User: The target is small nuclear ribonucleoprotein Sm D2: MALAKPKSELTPEELARQEEEEFNTGPLSVLTQSVKNNTQVLINCRNNKKLLGRVKAFDRHCNMVLENVKEMWTEIPRTGKGKKKVKPVNKDRFISKMFLRGDSVILVLRNPQATAAGK
The starting minibinder is: SDELEKIANAVEEIKNNPNYSLEEKAERILELFRKILFEELGEPYEKKEGESDEEYLIRLIFLLANVFGDEIVDILMEALDIYEEYEEAKKNQ

Here is the predicted structure of the unmutated complex.
Amino acid sequence: MALAKPKSELTPEELARQEEEEFNTGPLSVLTQSVKNNTQVLINCRNNKKLLGRVKAFDRHCNMVLENVKEMWTEIPRTGKGKKKVKPVNKDRFISKMFLRGDSVILVLRNPQATAAGK
Amino acid sequence: SDELEKIANAVEEIKNNPNYSLEEKAERILELFRKILFEELGEPYEKKEGESDEEYLIRLIFLLANVFGDEIVDILMEALDIYEEYEEAKKNQ
């Protein structure tokens, strides 16, 4: 039975190994695979936006540098005629590179449509 | 805060300095960020063996985001833009 040590007690070598294990086997492994294989991930963010892009780098807090990002969101127009709701409008934009703060991240998924995306 | 404004001004001065090549701007951004982290955390976050300058910049950016929070993100994006300009110039040469 092995007890996990606090980070303050670990040597630099032990810290590096622990992070490697966490990135390869833990909940962040999808980000590791994106970095290694240059594959896309889908990220749900707290601002109701979704990001589809490739992870260039990330840390244990889910801060990320993303590349070739399609940012997607839905808007409900406020200024319709007032008699009926208008349909939601899907919007997107392309961002060649961006920094994403980890505290904005709700969920990270492998791109479930990888074969449909044609790559 | 006054600290964030000083950092923003330092990045802007590097960005807009006509006497710096793109490479010099990239190097000064790394030096600036390392210096700020040393002042804030007391540790000399030096470049690791085998780490590229870009990997190092990204690691420093992550550390700064964790120290200063959301308010520093625009400054970090300007620094990434400087580095991206350097990378693009190298590819076009």

Expert: All structures and outcomes here are a model's predictions, plausible but never measured.

User: If the binder carried Phe62Tyr, would binding get stronger?

Expert: No, it is predicted to weaken greatly. Phe62, on binder helix 3, rests against target Ala57, Phe58, Asp59, Asn63, Met64, Val65 and Phe99. With tyrosine, no reliable complex forms, perhaps because this enclosed spot cannot accommodate the hydroxyl.

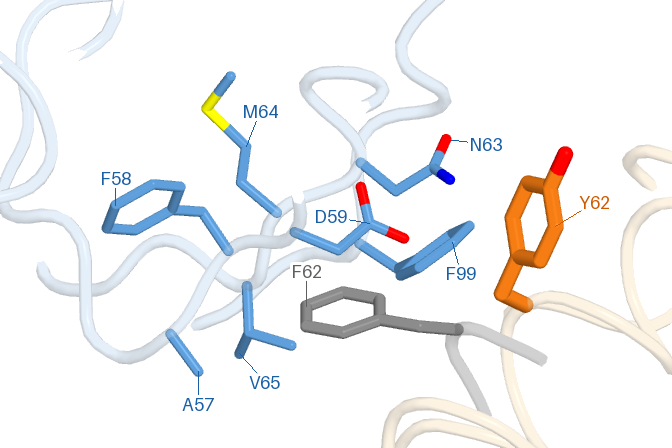
Phe62Tyr near target Ala57, Phe58 and Phe99, with the old side chain gray, the new orange and target residues blue. Here and below, any dashes link polar atoms that lie close in one sampled model; the text follows the consensus of the predictions, so the two can differ.

User: How does Glu84Asp alter recognition of the target?

Expert: Predicted recognition improves, making this the template, the design that further mutations build on. Glu84, on helix 4, only grazes target Ser96 and Lys97; the shorter aspartate hydrogen-bonds to Ser96 and forms a salt bridge with Lys97. Binder Leu76 and Leu80 also settle against target Phe99, so better seating of the helix may contribute.

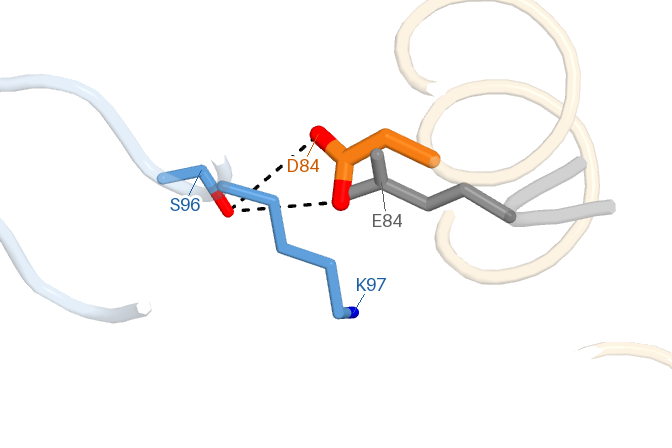
Glu84Asp beside target Ser96 and Lys97.

User: Is Lys48Tyr beneficial, detrimental or neutral?

Expert: Strongly detrimental in the model, leaving the binder's placement uncertain. Lys48 sits in a binder loop with no lasting target contact, so the contacts don't explain this.

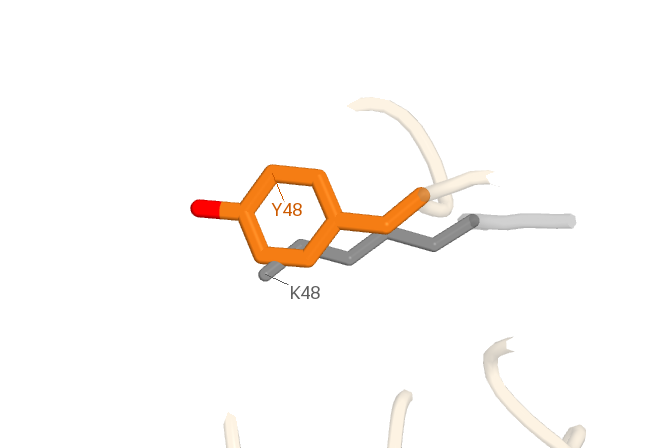
Lys48Tyr, with no target residue close enough to draw.

User: Do Asp70Val, Val73Asp and Leu80Ala together affect binding?

Expert: They seem to: predicted binding weakens sharply, with no dependable pose. On helix 4, Asp70 touches target Arg101, Val73 touches Phe99 and Arg101, and Leu80 touches Met98 and Phe99. Putting charge beside Phe99 or shrinking the leucine could spoil this packing, but the effects cannot be separated.

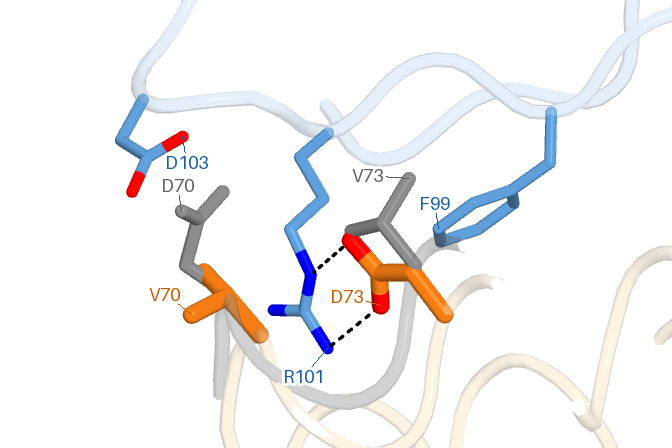
Val73Asp and Asp70Val near target Phe99, Arg101 and Asp103.

User: Does a variant with Asn66Glu, Asp70Asn and Asp84Met retain, exceed or fall short of the template's binding?

Expert: It is predicted to fall far short, and finds no convincing fit. In the template, Asn66 hydrogen-bonds to target Asn63, Asp70 lies against Arg101, and Asp84 engages Ser96 and Lys97. The new glutamate might be repelled by target Asp59, though no mutation is isolated.

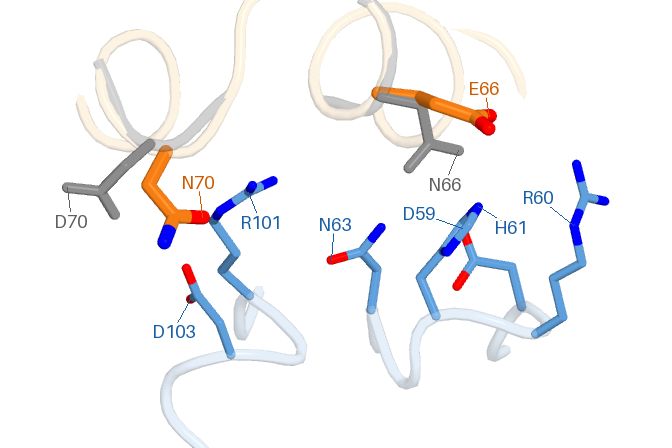
Asn66Glu and Asp70Asn, overlaid on the template's pose, near target Asp59, Asn63 and Arg101.

User: Is Leu76Met an improvement or a regression?

Expert: A predicted regression. Both side chains reach from helix 4 to target Phe99, so the contacts show no cause; flexible methionine may simply pack less firmly.

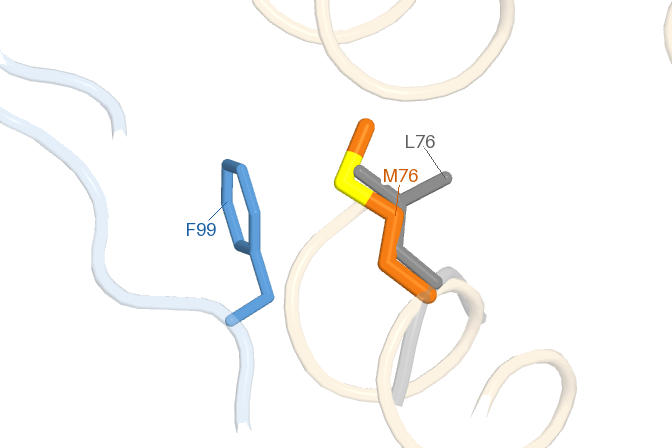
Leu76Met beside target Phe99.

User: Would Asp84Ala strengthen binding?

Expert: No, predicted binding stays about the same, and the template keeps Asp84. Alanine gives up the bonds to target Ser96 and Lys97 but still touches Lys97. Aspartate's earlier advantage may therefore owe more to being shorter than glutamate than to those bonds.

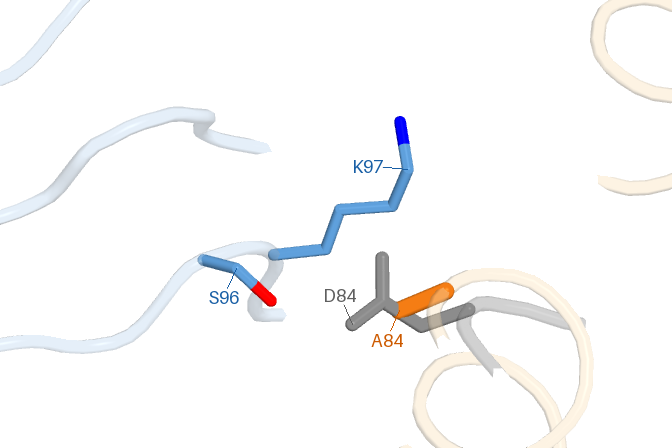
Asp84Ala beside target Ser96 and Lys97.

User: How do Glu54Asp, Ile58Asp and Leu80Phe together alter recognition?

Expert: Predicted recognition worsens greatly, with no settled binding position. In the template, Glu54 pairs with target Lys97, Ile58 leans on Val65, and Leu80 on Met98 and Phe99. Burying aspartate against valine is a plausible penalty, though the shortened acid or added ring could also matter.

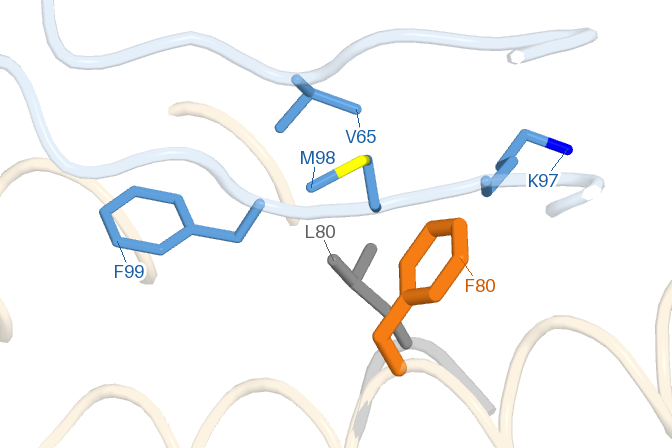
Leu80Phe, overlaid on the template's pose, near target Lys97, Met98 and Phe99.

User: Choose one label for Phe62Trp: beneficial, detrimental or neutral.

Expert: Severely detrimental, by prediction, with no trustworthy complex. Like tyrosine, tryptophan is larger and more polar than phenylalanine, which suggests the site around target Ala57, Phe58 and Phe99 has little room to spare.

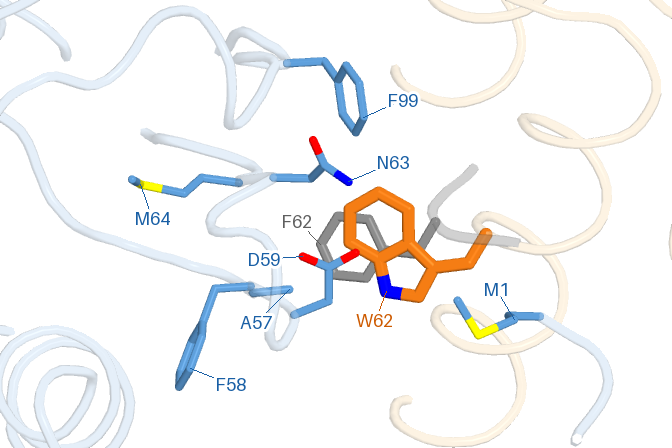
Phe62Trp near target Ala57, Phe58 and Phe99.

User: Tell me whether Asn66Ala affects binding.

Expert: It doesn't appear to in the model, so Asn66 stays. Its hydrogen bond from helix 3 to target Asn63 disappears, while binder Asp81 replaces Glu54 as a partner of target Lys97. That hydrogen bond seems dispensable, perhaps because water can substitute.

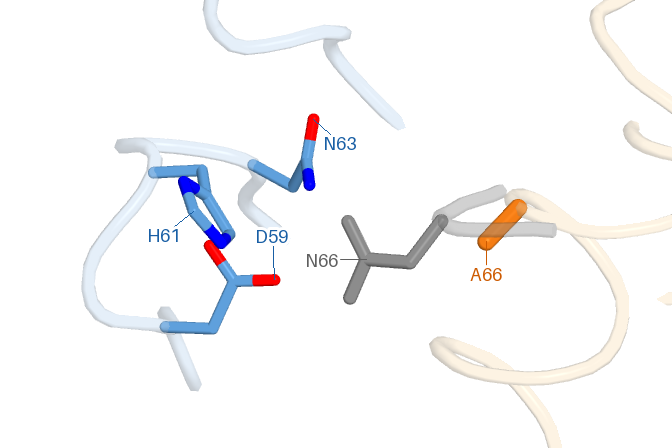
Asn66Ala near target Asp59, His61 and Asn63.

User: Does Ile58Leu retain, exceed or fall short of the template's binding?

Expert: It is predicted to exceed it, and becomes the template. On helix 3, isoleucine touches only target Val65, whereas leucine also reaches Lys56 and Ala57. Branching farther from the backbone probably suits both this surface and the helix. Binder Met77 and Asp81 also gain contact with target Lys97, while Glu54 loses it.

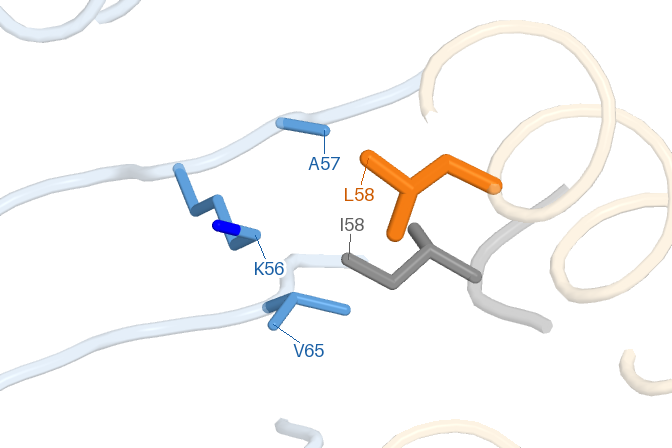
Ile58Leu against target Lys56, Ala57 and Val65.

User: Is Val73Ile an improvement or a regression?

Expert: Neither; it is predicted to perform on par and is not adopted. Isoleucine keeps valine's contact with target Phe99 and extends to Arg101, but binder Ala65 loses its backbone hydrogen bond to that arginine. The changes may cancel.

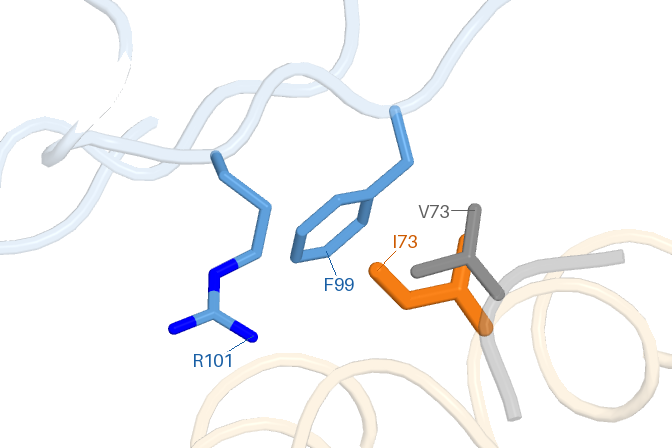
Val73Ile beside target Phe99 and Arg101.

User: If the binder carried Ala65Gln, Gly69Met and Met77Arg, would binding get stronger?

Expert: No, it is expected to weaken drastically, with no well-defined pose. Binder Ala65 sits against target Phe99, loop residue Gly69 skims Arg101, and Met77 covers Lys97, Met98 and Phe99. Crowding at the small residues or positive charge beside Lys97 could each be responsible.

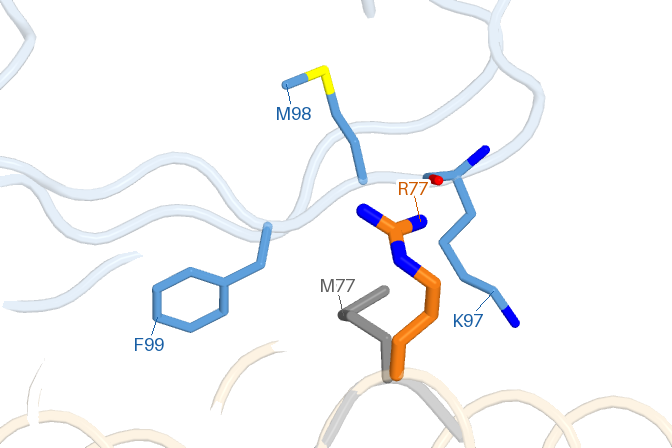
Met77Arg, overlaid on the template's pose, near target Lys97, Met98 and Phe99.

User: What do Glu54Pro, Ile61Thr and Phe62Thr do to recognition?

Expert: It becomes far worse in the prediction, and the binder has no clear placement. Proline cannot keep Glu54's salt bridge to target Lys56 and may distort helix 3. The threonines replace large nonpolar side chains that meet target Phe99. Any of these could contribute.

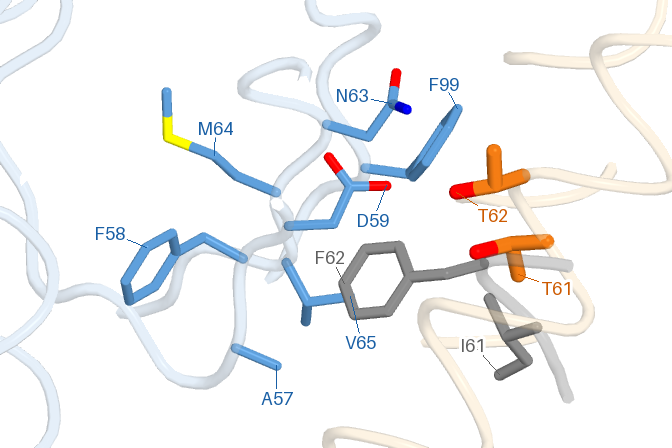
Phe62Thr and Ile61Thr near target Ala57, Val65 and Phe99.

User: Which label fits Ile61Lys, Ala65Met and Asp84Glu together: beneficial, detrimental or neutral?

Expert: Heavily detrimental in the model, yielding no credible complex. Binder Ile61 and Ala65 both touch target Phe99, where lysine would bring charge and methionine bulk. Position 84, facing target Lys97, reverts to the less favored glutamate. Their individual shares are unknown.

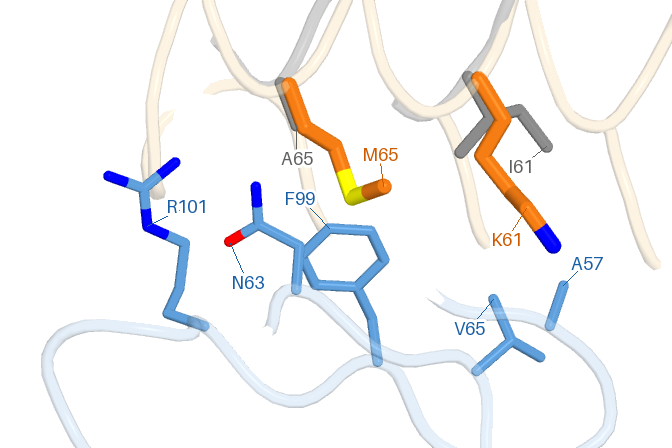
Ala65Met and Ile61Lys, overlaid on the template's pose, near target Val65, Phe99 and Arg101.

User: Do Phe62Leu, Leu63Lys and Val73Ile together affect binding?

Expert: They seem to: predicted binding improves, and all join the template. Leu62 keeps target Ala57, Phe58, Asn63 and Phe99 but releases Asp59, Met64 and Val65. Binder position 63 has no steady target contact either way, and Ile73 adds Arg101. Binder Ala65 and Asn66 lose their hydrogen bonds to the target. Val73Ile alone was neutral, which points toward the other mutations or the combination; leucine may fit a tight site more comfortably.

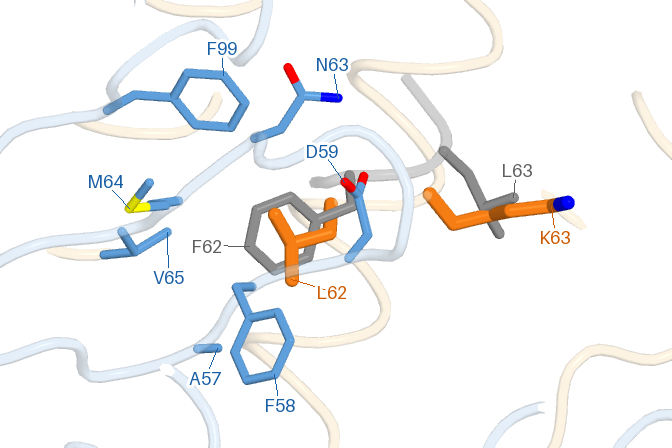
Phe62Leu and Leu63Lys, with target Ala57, Phe58, Asn63 and Phe99.

User: Does Leu58Val retain, exceed or fall short of the template's binding?

Expert: It is predicted to fall far short. Valine still touches target Lys56, Ala57 and Val65, so lost partners don't explain it. Being smaller, it may fill the space poorly, and like isoleucine it branches close to the backbone, which helices disfavor.

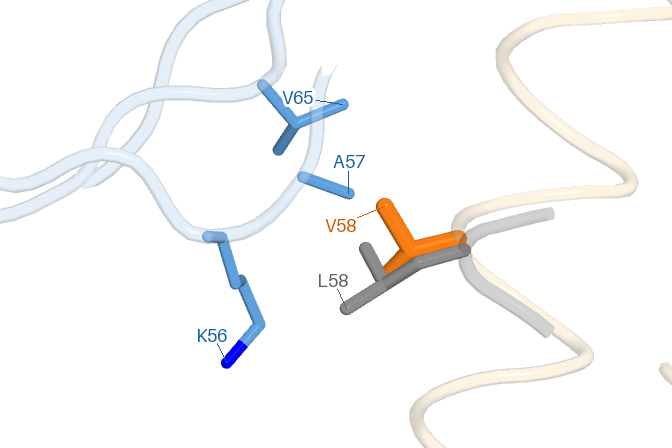
Leu58Val against target Lys56, Ala57 and Val65.

User: Which design is best overall, and what does this target want?

Expert: The best carries Ile58Leu, Phe62Leu, Leu63Lys, Val73Ile and Glu84Asp, and is predicted to bind far better than the start, with a confidently modelled interface: SDELEKIANAVEEIKNNPNYSLEEKAERILELFRKILFEELGEPYEKKEGESDEEYLLRLILKLANVFGDEIIDILMEALDIYDEYEEAKKNQ

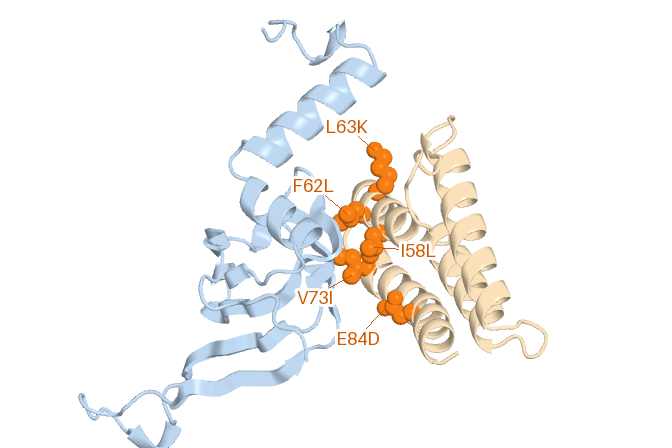
The final complex, with the target pale blue, the binder pale orange and mutated side chains as orange spheres.

The predictions favor nonpolar packing from helices 3 and 4 onto the target's strands. Binder Ile61, Leu62, Ala65, Ile73 and Met77 surround target Phe99, while Leu58 covers Lys56, Ala57 and Val65. Leucine is preferred at 58 and, over methionine, at 76. Position 62 takes phenylalanine or, in the best combination, leucine, and 73 takes valine or isoleucine.

Acidic binder residues meet the target's surrounding positive charges: Glu54 with Lys56, Asp70 with Arg101, and Asp81 and Asp84 with Lys97. Position 84 seems to prefer a short side chain, with alanine serving about as well.

The predictions argue against tyrosine or tryptophan at 62, valine at 58 and tyrosine at 48. Charged or polar residues in the nonpolar patch, and extra bulk at 65, also look risky, though that evidence comes only from combined mutations.